Student: What is the target, and where does the binder sit?

Tutor: It is a bacterial protein with a HicB-like antitoxin domain. The site spans a strand and an adjoining helical face, with hydrophobic patches among many acidic side chains. All structures and outcomes here are model predictions, not experimental results.

Student: The target sequence is: MPKYVYPAIFDPNEHGGYTVTFPDLPGCVTEGDTLDEALKMAAEAMALHLYGMEEDGDEIPVPSNPVEVKLPEDASPGAFVTLIQARTEPIRDETQNRAIKKTLTIPKWLNDAAEKEGINFSQVLQYALKEQLGFVDKHFFNRYMMD

The starting design, a 94-residue minibinder, is: DLLEELLDLLEFAATSKDREEKREAAKEIKDILKEMSDQPTDEGQQRIFKSIEFSVKAFIRQLPRSSDDERKEIFEQLGVSLKTKKKILDKMIQ

What happens when the binder takes K50R and S55E?

Tutor: Predicted affinity falls. In binder helix 3, position 50 trades its salt bridge with target E37 for one with E44. Glutamate at 55 loses serine's hydrogen bond to the target's V29 backbone, and binder S81 loses its bond to G27. Either mutation could be responsible, and neither is kept.

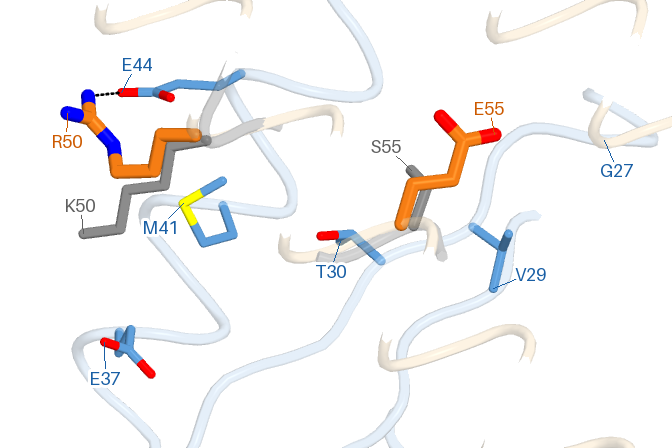
K50R and S55E near target V29, E37 and E44, with old side chains gray, new ones orange and target residues blue. The close-ups each come from a single predicted structure, whose polar contacts are dashed; the text goes by what most predictions agree on, which may be fewer bonds.

Student: What about R61F with R65H?

Tutor: The pair underperforms badly in silico. In the binder's loop, R61 forms salt bridges with target E31 and D33, and R65 hydrogen-bonds to the D74 backbone. The variant has no reliable placement, possibly because it gives up positive charge beside an acidic surface.

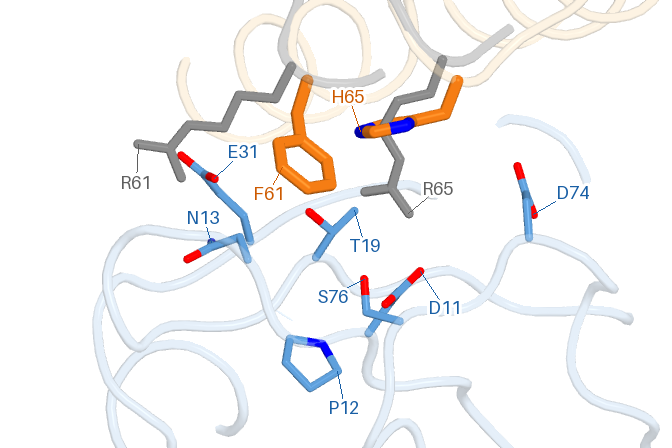
R61F and R65H overlaid on the earlier pose, near target D11, E31 and D74.

Student: And R47H alone?

Tutor: It is predicted to weaken binding greatly. Arginine in helix 3 lies against target E44 and pairs with E94. Histidine, shorter and mostly neutral, probably cannot replace it, and the complex becomes uncertain.

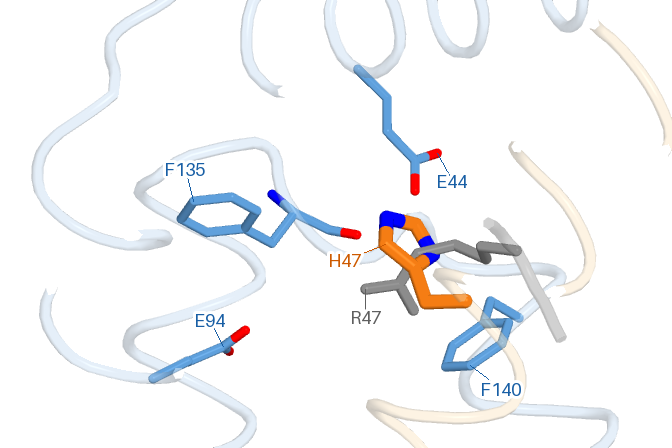
R47H with target E44 and E94.

Student: How does L78W fare?

Tutor: It is predicted to bind more weakly. Leucine in helix 4 only grazes target G27 and V29, whereas tryptophan rests against V29. That added contact doesn't explain the decline.

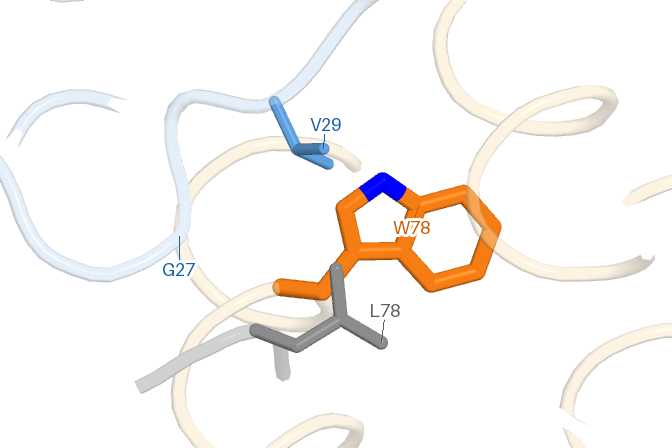
L78W beside target G27 and V29.

Student: Suppose the step is L78R with I88M?

Tutor: Predicted affinity falls sharply, and the binder's position is unresolved. In helix 4, I88 sits against target L48 and Y51. Flexible methionine may fit there less well, but a charge arrives at 78 simultaneously, so the cause is unclear.

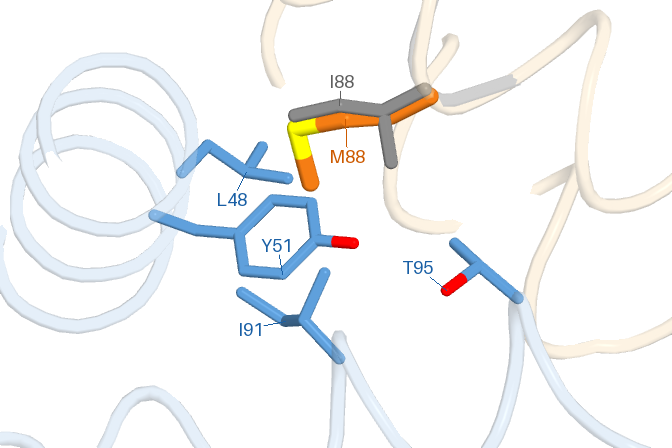
I88M overlaid on the earlier pose, near target L48 and Y51.

Student: What do I48Y and S81T do?

Tutor: They are predicted to destabilize the complex severely, leaving no trustworthy arrangement. Binder I48, in helix 3, touches target L48, while S81, in helix 4, hydrogen-bonds to the G27 backbone. Both replacements add bulk, so crowding is plausible at either.

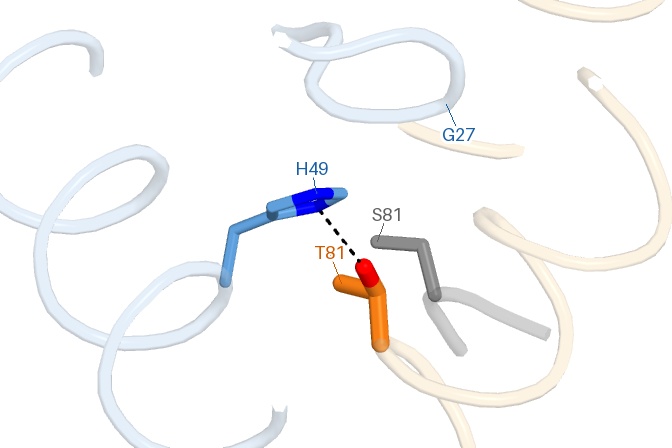
S81T near target G27 and H49.

Student: And going smaller, with I48A and S51A?

Tutor: This variant underperforms by a wide margin in silico and cannot be placed reliably. Binder S51 only brushes target M41, A45 and L48, so I suspect the loss of I48's hydrophobic contact, though this step doesn't isolate it. The starting design still leads.

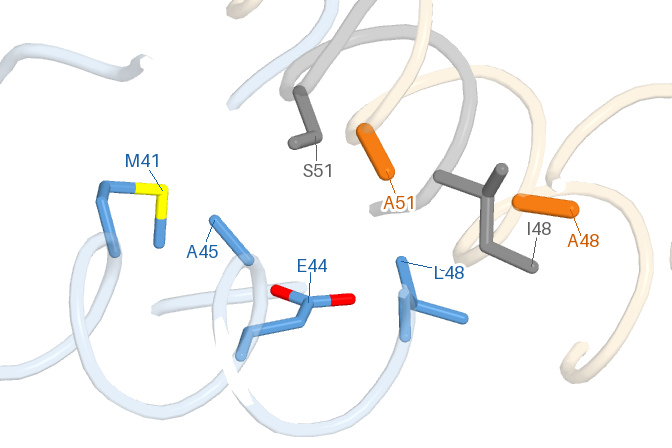
I48A and S51A facing target M41, A45 and L48.

Student: What does K87R change?

Tutor: Predicted affinity rises, making this the best design so far. Both residues form a salt bridge from helix 4 to target D56. Arginine's broad guanidinium group may engage the carboxylate better, though the contacts themselves show no difference.

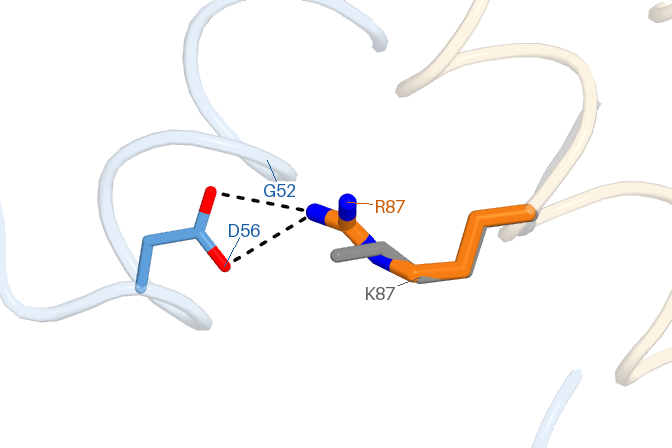
K87R with target G52 and D56.

Student: On that background, what about R65K and K85P?

Tutor: The pair is predicted to weaken binding, so only K87R stays. R65 reaches target D11 and D74 in this design, but lysine finds no stable partner. In helix 4, proline retains little of K85's contact with target L48 and may distort the helix.

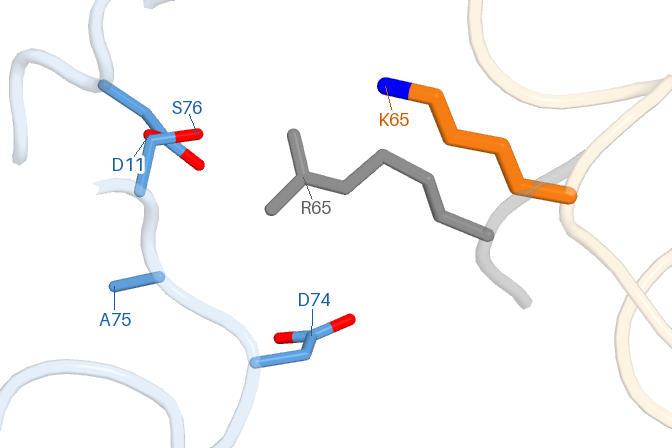
R65K near target D11, D74 and S76.

Student: How about F54V?

Tutor: Predicted affinity drops steeply. From helix 3, phenylalanine covers target E31, G32, E37 and M41. Valine keeps E31 and M41 and picks up T30, but loses G32 and E37. The broad ring seems necessary to span from strand to helix.

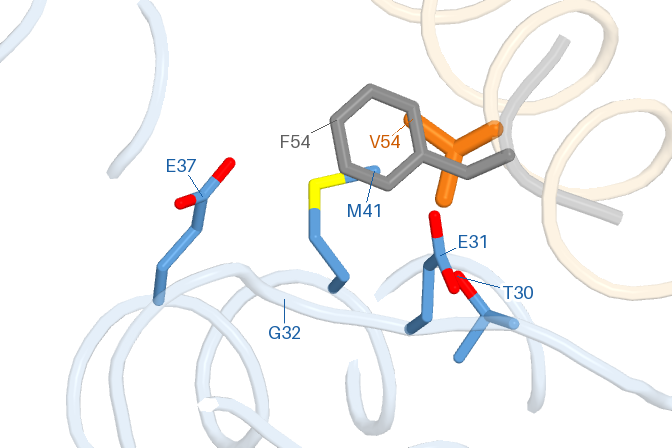
F54V among target T30, E31, G32, E37 and M41.

Student: What comes of R65K with T84Y?

Tutor: This design is predicted to bind much more tightly, and both mutations carry forward. In helix 4, threonine hardly reaches target L48 and G52. Tyrosine lies across H49, G52 and M53 and hydrogen-bonds to D58, using both ring and hydroxyl. K65 exchanges arginine's contacts for a hydrogen bond to target S76, while binder S81 switches its bond from G27 to H49. Tyrosine looks like the main contributor, but it is not tested alone.

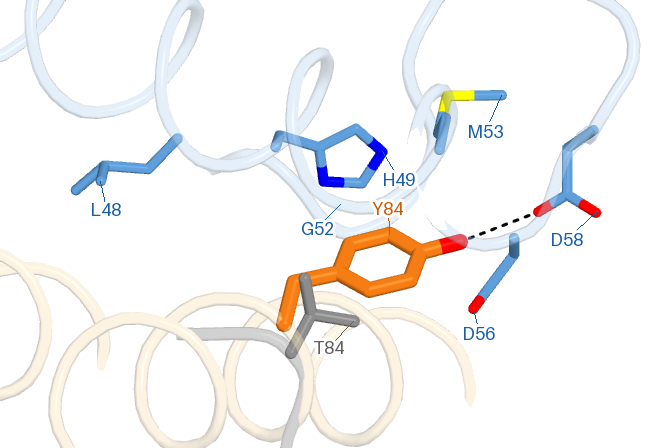
T84Y with target H49, G52, M53 and D58.

Student: Then F54I with M92R?

Tutor: Against the new best design so far, it underperforms heavily in silico. R92, in helix 4, adds a salt bridge to target E94, but isoleucine at 54 loses E37, and neighboring binder residues lose contacts too. The resemblance to F54V points toward the missing ring.

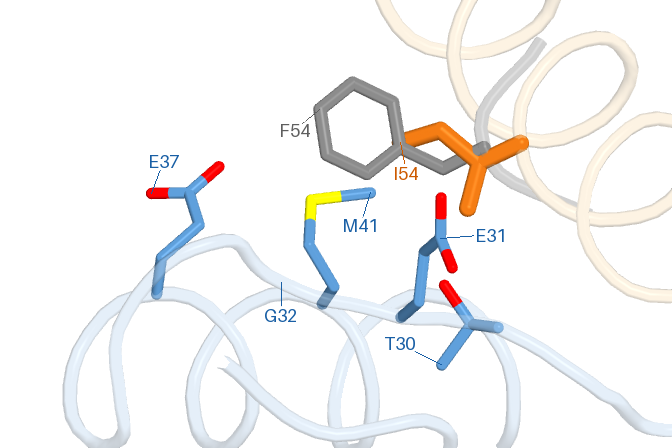
F54I beside target T30, E31, E37 and M41.

Student: What about S81Q and I88L?

Tutor: Together they are predicted to destabilize the complex markedly. Glutamine bonds to the target's G27 backbone instead of H49. Leucine loses L48 and Y51, touching I91 and T95 instead, which suggests that shape matters even between isomers. Either change could account for the fall.

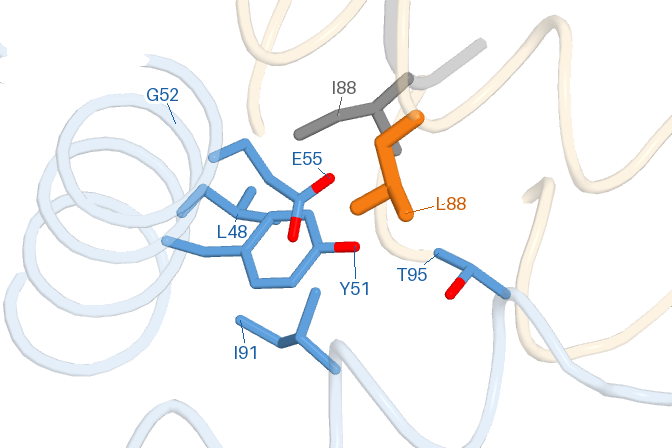
I88L among target L48, Y51, I91 and T95.

Student: And R47H combined with S81W?

Tutor: Much weaker binding is predicted, with no dependable structure. R47's salt bridge, now with target E44, is given up, as is the serine that bonds to H49. R47H was already damaging alone, so this says little about tryptophan.

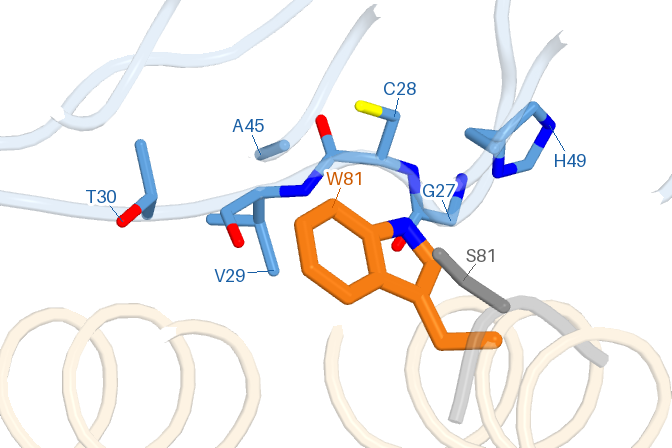
S81W overlaid on the earlier pose, near target G27, A45 and H49.

Student: What does S81F do by itself?

Tutor: Predicted affinity falls a long way. The ring touches target G27, C28, A45 and H49, but the hydrogen bond to H49 disappears, and binder K85 and R87 lose contacts with A45 and G52. Every larger residue tried at 81 belongs to a poorer design, suggesting a tight space suited to serine.

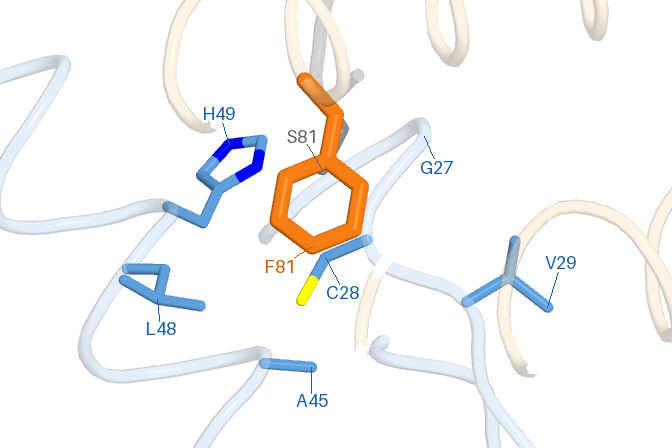
S81F among target G27, C28, A45 and H49.

Student: What happens with S55G and L78R?

Tutor: They are predicted to strengthen binding, and both are kept. Glycine gives up the hydrogen bond to target V29, while arginine settles against G27 and V29, which leucine only skimmed. Binder A58, R61 and Q62 gain contacts with V29, T19 and D11, respectively. Perhaps glycine makes room for a closer approach. L78R fared badly alongside I88M in an earlier background, so context appears to matter.

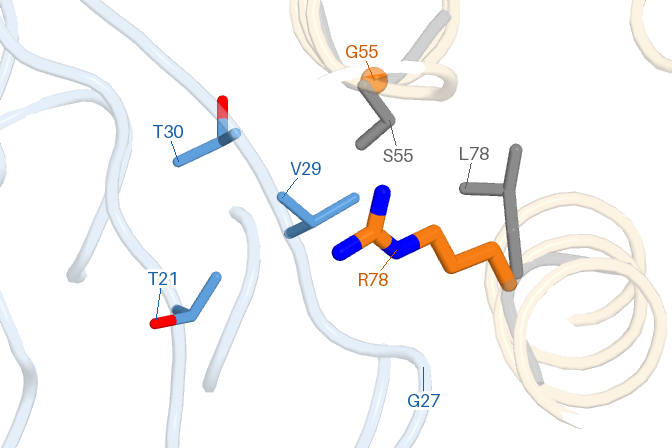
S55G and L78R near target G27, V29 and T30.

Student: Which design is best overall?

Tutor: This last one, carrying S55G, R65K, L78R, T84Y and K87R. It is predicted to bind far more tightly than the start, with a confidently modelled interface.

Its sequence is: DLLEELLDLLEFAATSKDREEKREAAKEIKDILKEMSDQPTDEGQQRIFKSIEFGVKAFIRQLPKSSDDERKEIFEQRGVSLKYKKRILDKMIQ

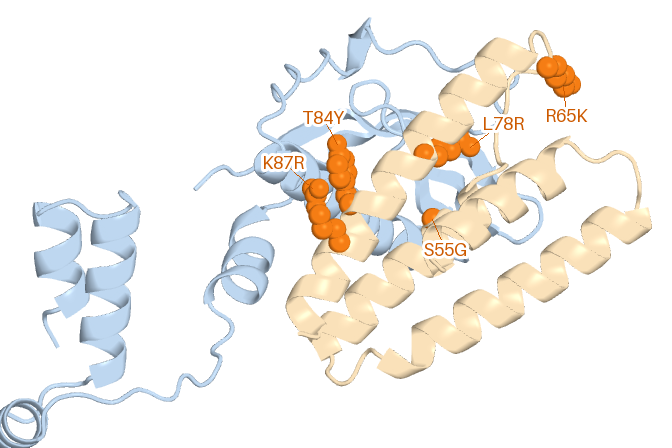
The final complex, with the target pale blue, the binder pale orange and side chains that differ from the start as orange spheres.

Student: So what does this target want from a binder?

Tutor: The predictions favor a hydrophobic center edged with positive charge. Binder F54 spans target E31 to M41, I48 and I88 meet L48, and Y84 covers H49 to M53 while bonding to D58. Around them, R47 pairs with E44, R61 with E31, and R87 with E55 and D56. Serine suits position 81, and glycine at 55 works together with arginine at 78.

The clearest things to avoid are histidine at 47, a smaller branched residue at 54, and bulky rings at 78 or 81. Replacing I48, R61 or I88, or introducing E55 or P85, also looks unfavorable, though that evidence comes only from paired mutations.